# Side-chain swaps in a minibinder against bacterial adenylyl-sulfate kinase

The target was bacterial adenylyl-sulfate kinase.

Target sequence: MSFTLWFTGLSGAGKTSLSSRLYEELLKRSAPVELLDGDVIRNNFAQDLTFSREHRNINVKRIGFLSKLLNKHGVVAIVAMISPYEEVREQNRQTIGNYIEVFVDCPIDVLEKRDPKGLYARAKKGIVKNFTGVSDPYERPQHPEVVVHTNVQTIEESLSVILEYLKEKSFIE

Starting binder: NEKEKIAFLKFLIKIFKYLLKEAKKNPDSKNELEILKKIVDEAVEKFEELKDNPEFKEALKKYEKLKKEVQ

Computed backbone of the complex, before any changes:
Amino acid sequence: MSFTLWFTGLSGAGKTSLSSRLYEELLKRSAPVELLDGDVIRNNFAQDLTFSREHRNINVKRIGFLSKLLNKHGVVAIVAMISPYEEVREQNRQTIGNYIEVFVDCPIDVLEKRDPKGLYARAKKGIVKNFTGVSDPYERPQHPEVVVHTNVQTIEESLSVILEYLKEKSFIE
Amino acid sequence: NEKEKIAFLKFLIKIFKYLLKEAKKNPDSKNELEILKKIVDEAVEKFEELKDNPEFKEALKKYEKLKKEVQ
Repeated sequence: MSFTLWFTGLSGAGKTSLSSRLYEELLKRSAPVELLDGDVIRNNFAQDLTFSREHRNINVKRIGFLSKLLNKHGVVAIVAMISPYEEVREQNRQTIGNYIEVFVDCPIDVLEKRDPKGLYARAKKGIVKNFTGVSDPYERPQHPEVVVHTNVQTIEESLSVILEYLKEKSFIE
Repeated sequence: NEKEKIAFLKFLIKIFKYLLKEAKKNPDSKNELEILKKIVDEAVEKFEELKDNPEFKEALKKYEKLKKEVQ
């Protein structure tokens, strides 16, 4: 059964680490699966787009379209994108159908304190413009299928929550 | 990096091929095919610095052939 796991959350919340781990788990199960990481896609595909709401929505819609096509051809899609705006996430939910939203929740004050690459500090000083959660909004998901709290859960605990959901709903065995 | 870009382009072209076959069976797929064509064209333009890479050349040749079948 093909489906899309859509990881949304603030930069640094753990989307990439968690989605990569899930990708490895699904590969072990011999499932056709592709990982669509927003940082990789932005760096290789949409590098010239600004970070405006309109351009971010275009990119999020593009990945939703690709996810739908993957699912139509029997491939599980794992998406890791900040994807800050609820309206476009909900449009993708409708377009894709078998859409599982994973909210990777980490309070912004925790992210600002951890800030291993200095991005939050630079965004607060205005050096990095259009930074989601600082100068640009992030709209929390209203109806995520799964929520993980990476400020208090290990990556293993967060992964277990996701895998148990998938098993319980019969997406995996 | 160069390998990731080529792999992503090959992935997009693979989906394009599947959708082209589907568009022959279902007219509703023609709009999706046009949207995907725009996405692939943008990726090709973006990755132009790879023009001398043999894998990139092979992928582009395959894509150009598939584009001719859209008519």

All structures and outcomes were computed rather than measured, with each effect judged by comparing predicted interfaces.

## The first helix and the target's K72–H73 patch

The first mutant carried F8I in the binder's first helix, and predicted binding was much stronger. F8 had rested on target F45, whereas I8 lay against target V40 and N44. Binder N1 and E4 also gained hydrogen bonds to N44, suggesting that the smaller side chain let this end of the helix settle closer. This mutant became the incumbent, the design on which further swaps were made and judged.

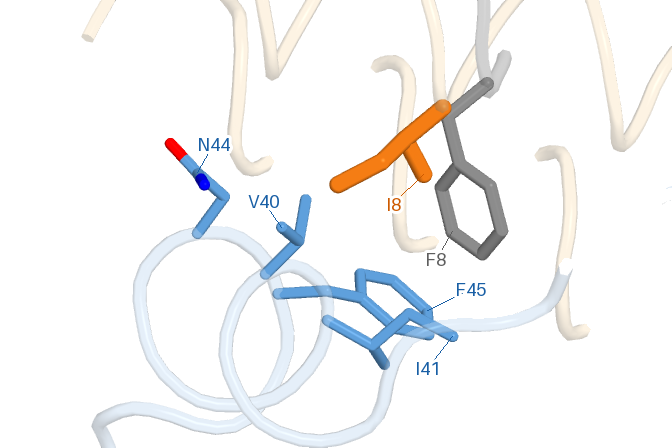
F8I beside target V40, I41, N44 and F45, with the old side chain in gray, the new one in orange and target residues in blue. In every panel, a dashed line is a polar contact in that particular model; the description keeps to bonds found in a majority of the models.

Pairing F11L with E22D, both in the first helix, gave a large predicted gain. L11 kept the phenylalanine's contact with target E34 but not those with L36 and L70. E22 had leaned on target H73, while D22 formed a salt bridge with target K72, to which binder S29 added a hydrogen bond. Neither swap could be credited alone, and both were carried forward.

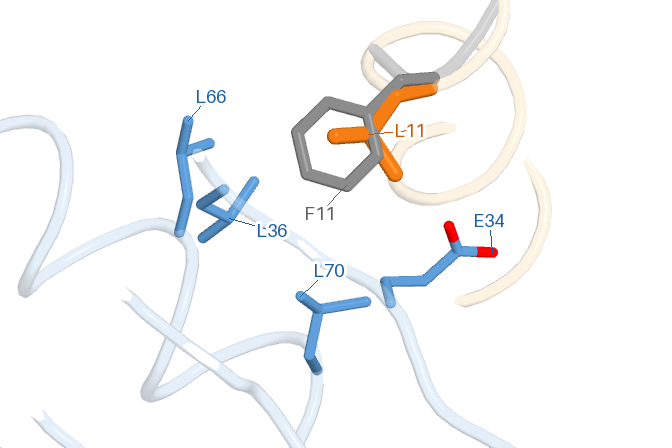
F11L near target E34, L36, L66 and L70.

A mutant combining L11F, Y18R and L19I with the second-helix swap E32D was a poorer predicted binder. F11 regained target L36 and I19 kept the leucine's partners, but R18 lost the tyrosine's contacts with target H73. D32 kept a salt bridge to target K72 and hydrogen-bonded to H73, while giving up F65 and K68. Binder L12 and I15 also lost nonpolar contacts, so the cause remained unclear. The incumbent stayed.

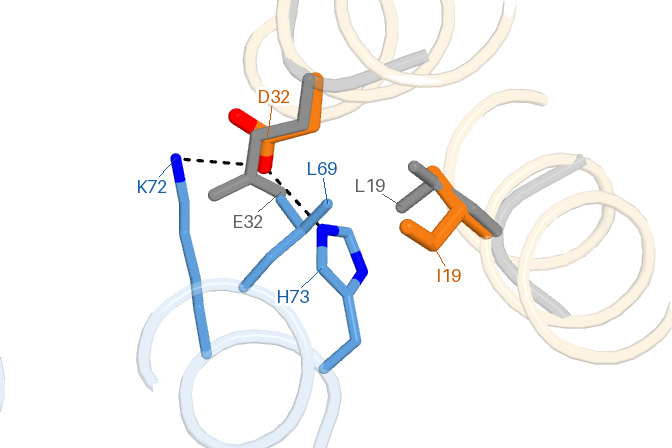
E32D and L19I near target L69, K72 and H73, with the old binder laid onto the new pose.

## The target's nonpolar face and its charged borders

I15W, midway along the first helix, made predicted binding much weaker. Isoleucine had sat on target L69 and L70, whereas tryptophan spread across E34, L36, L66 and L70. Binder L19 lost target H73 and binder E32 lost target L69, so the bulky ring may have lifted its neighbors away.

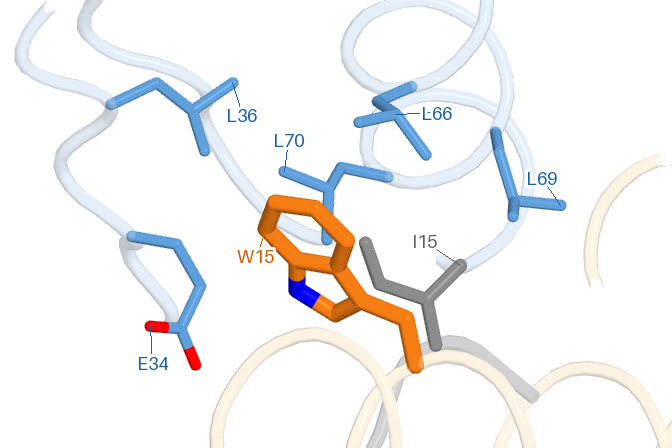
I15W among target E34, L36, L66, L69 and L70.

In the second helix, E42L was predicted to be highly damaging. Both side chains touched target F45, but leucine could not keep the glutamate's salt bridge to target R62. That attraction probably mattered more in this incumbent than any repulsion from nearby target D48.

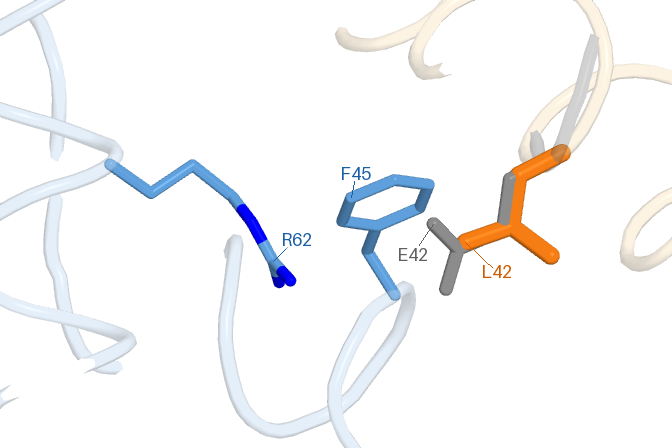
E42L beside target F45 and R62.

Together, I15M, Y18R, D22H and E32D produced a large predicted loss. M15 exchanged target L69 for L66, and R18 traded target H73 for a salt bridge to E34. H22 hydrogen-bonded to target H73 instead of pairing with K72, while D32 lost the bridge to target K68. Weaker pairing with these lysines may have contributed, although no swap was isolated and none was kept.

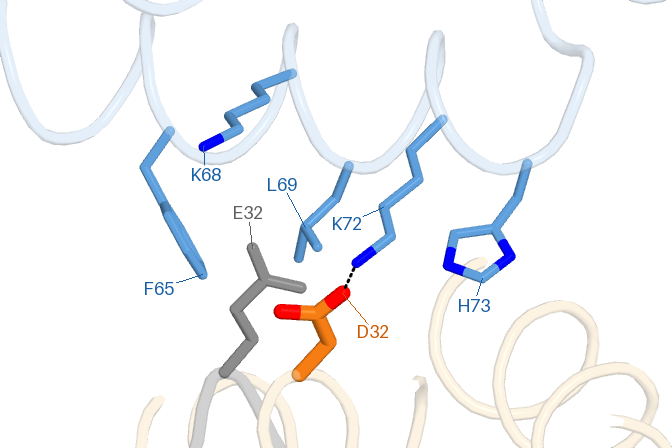
E32D near target F65, K68, L69, K72 and H73.

The mutant with K14R in the first helix and S29Y in the second was expected to be a much weaker binder. Arginine preserved the lysine's salt bridge to target E34. Tyrosine lost the serine's hydrogen bond to target K72 and found no lasting partner, which made S29Y the likelier cause.

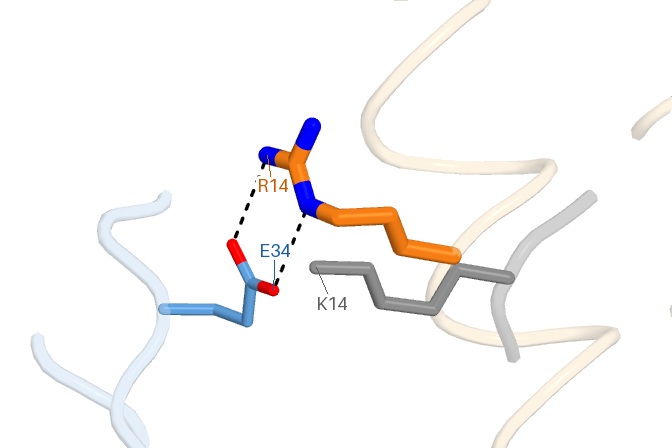
K14R opposite target E34.

At binder position 8, I8L weakened predicted binding. Leucine touched target F45 in place of N44, and binder F47 lost its own contact with F45. Because the two side chains are equal in size and similarly nonpolar, shape probably made the difference.

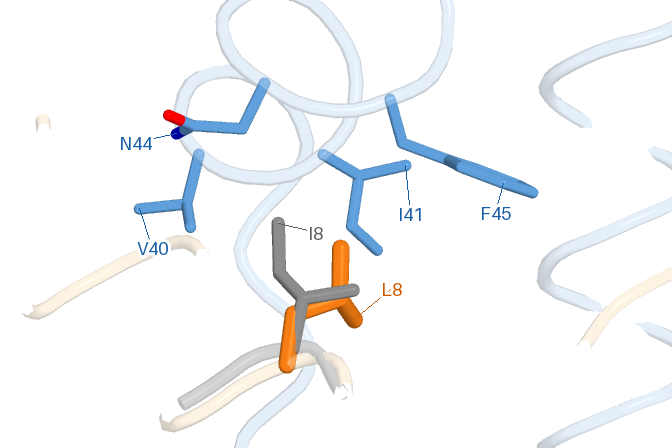
I8L beside target V40, I41, N44 and F45.

The second-helix swap I35A was predicted to be tolerated, with essentially no change. Alanine still reached target F65, suggesting that the extra bulk of isoleucine added little there. The incumbent retained I35.

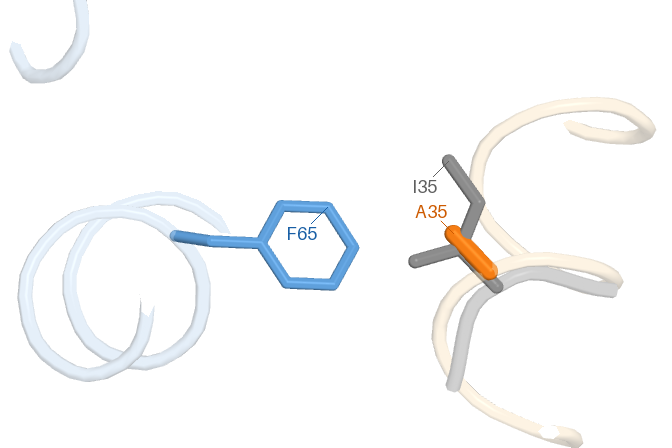
I35A against target F65.

Combining L12F, I15M, L19I and E32D yielded a better predicted binder, which became the incumbent. Binder position 12 moved from target L66 to F45, allowing contact between aromatic rings, while M15 took up target L66, kept L70 and released L69. I19 retained only target H73. D32 gave up target F65 and K68, kept the K72 salt bridge and joined binder D22 in hydrogen-bonding to H73. Binder Y18 also gained a hydrogen bond to target E34. Three of these swaps had appeared in poorer mutants, so their value may have depended on their companions; L12F was not tested alone.

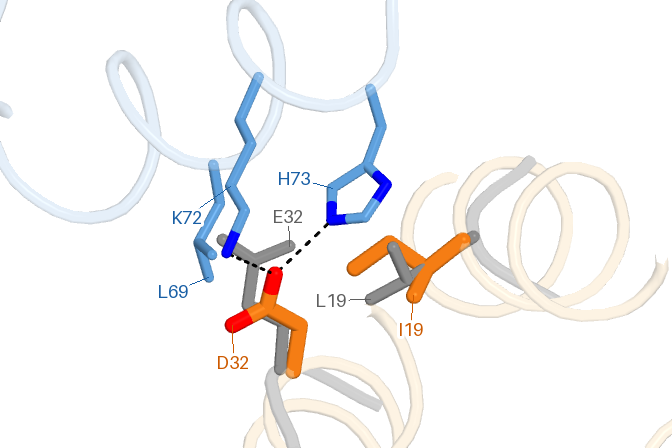
E32D and L19I beside target L69, K72 and H73, with the old binder superimposed on the new pose.

## The target's E34 strand, V40–F45 helix and interface rim

Made alone on the new incumbent, K14R left predicted binding about the same and was not kept. Either positive side chain formed a salt bridge with target E34. This pointed again to S29Y in the earlier pair, perhaps through its bulk, since the incumbent had by now lost the S29 hydrogen bond as well.

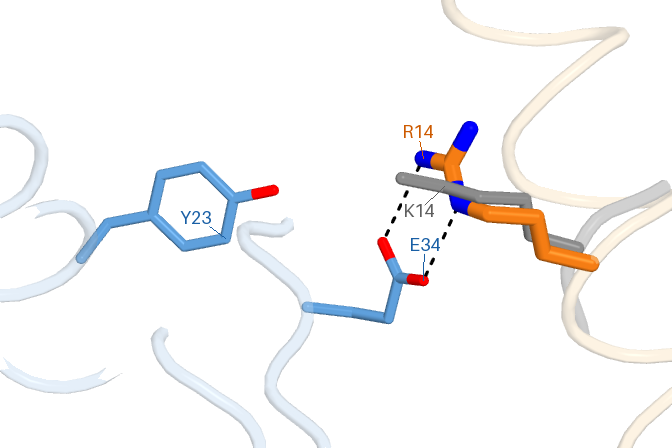
K14R near target Y23 and E34.

With I8T and D32L, one in each helix, predicted binding was far weaker. T8 touched target F45 instead of V40, I41 and N44. L32 could not supply the aspartate's polar bonds to target K72 and H73, and only grazed F65 and L66. The binder shifted on the target, plausibly because two separate anchors had been disturbed at once.

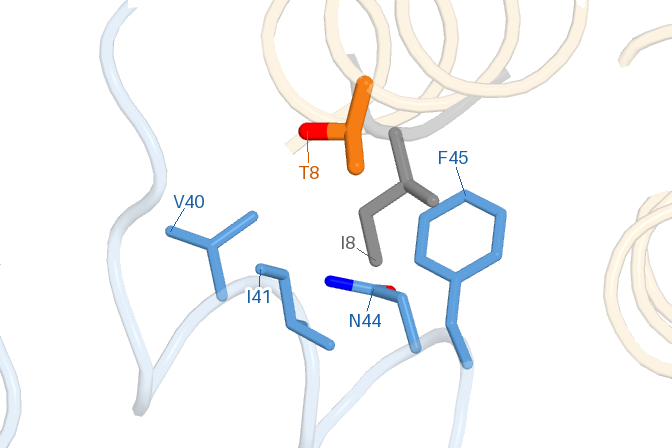
I8T beside target V40, I41, N44 and F45.

E4Y in the first helix and E42D in the second brought neither a predicted gain nor a loss. Y4 lay against target V40 and N44 without the glutamate's hydrogen bond, and the shorter D42 scarcely reached target F45. E42 no longer paired with target R62 in this incumbent, which may explain why shortening it was tolerated. Neither swap was retained.

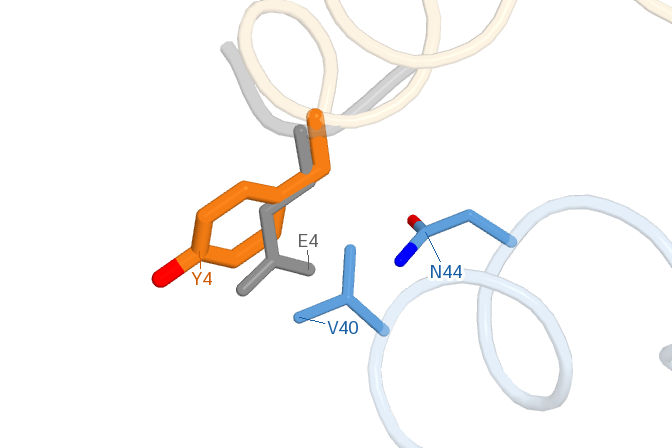
E4Y next to target V40 and N44.

The D41S mutant, altered in the second helix, was expected to bind about as well as the incumbent. Neither side chain had a lasting target partner, and the few contact changes elsewhere had no evident net effect. The binder kept D41.

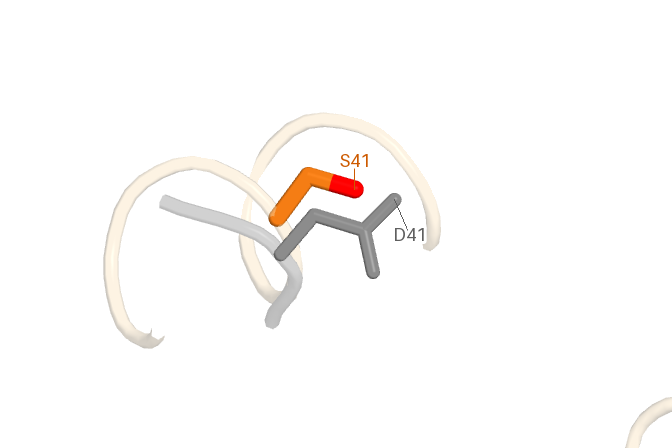
D41S, with no target residue near enough to be drawn.

Back in the first helix, L11R resulted in a predicted loss. Leucine had simply rested against target E34, whereas arginine formed a salt bridge with it and a hydrogen bond to the backbone of target L35. Binder Y18, however, lost its hydrogen bond to E34. The arginine may have competed for a carboxylate already served by binder K14 and Y18.

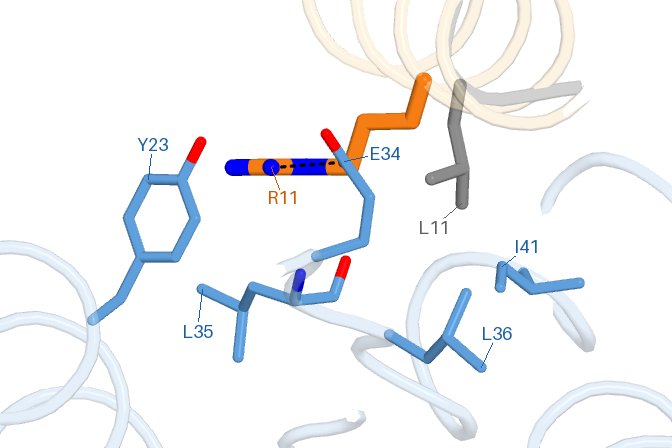
L11R among target Y23, E34, L35, L36 and I41.

The first-helix swaps K14N and D22T were predicted to be neutral together. N14 replaced the salt bridge to target E34 with a hydrogen bond, and T22 kept the aspartate's hydrogen bond to target H73. Uncharged polar groups therefore seemed sufficient at both sites, and the incumbent was unchanged.

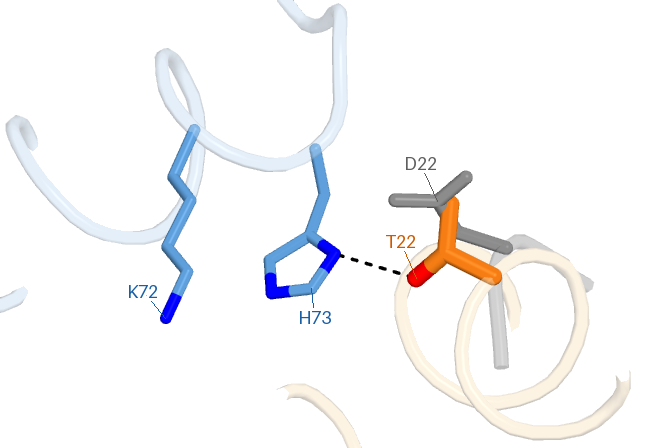
D22T near target K72 and H73.

## The whole interface

The best design overall carried F8I, F11L, L12F, I15M, L19I, E22D and E32D. It was a much better predicted binder than the start, and its interface was modelled with confidence.

Final binder: NEKEKIAILKLFIKMFKYILKDAKKNPDSKNDLEILKKIVDEAVEKFEELKDNPEFKEALKKYEKLKKEVQ

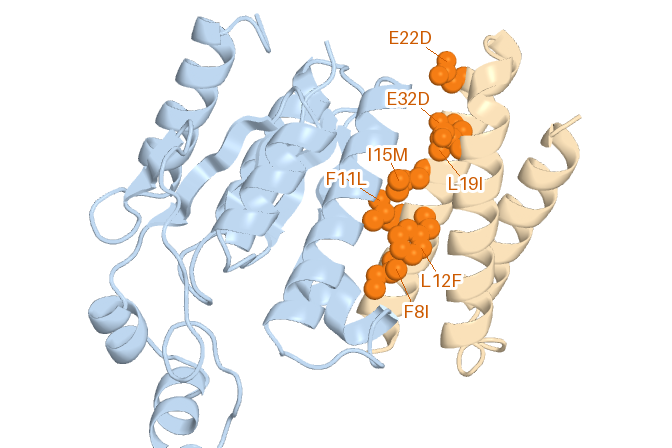
The final complex, with the target in pale blue, the binder in pale orange and side chains that differ from the start as orange spheres.

The predictions favored a nonpolar center with polar anchors around it. Isoleucine at binder position 8, against target V40, I41 and N44, had the clearest support, outperforming both phenylalanine and leucine. Binder F12 on target F45, M15 on L66 and L70, I19 on H73, and an acidic D32 at K72 and H73 were favored as a set. Around target E34, the favored arrangement was binder L11, Y18 and a positive or neutral polar residue at 14. Binder positions 4, 22, 35 and 41 accepted some variation.

The predictions argued against tryptophan at binder position 15, arginine at 11, and leucine at 42 where glutamate paired with target R62. Mutants containing Y18R, S29Y, or I8T with D32L also fared worse, although those swaps were never isolated. Overall, the predictions favored side chains that fitted alongside their neighbors over those that merely reached more of the target.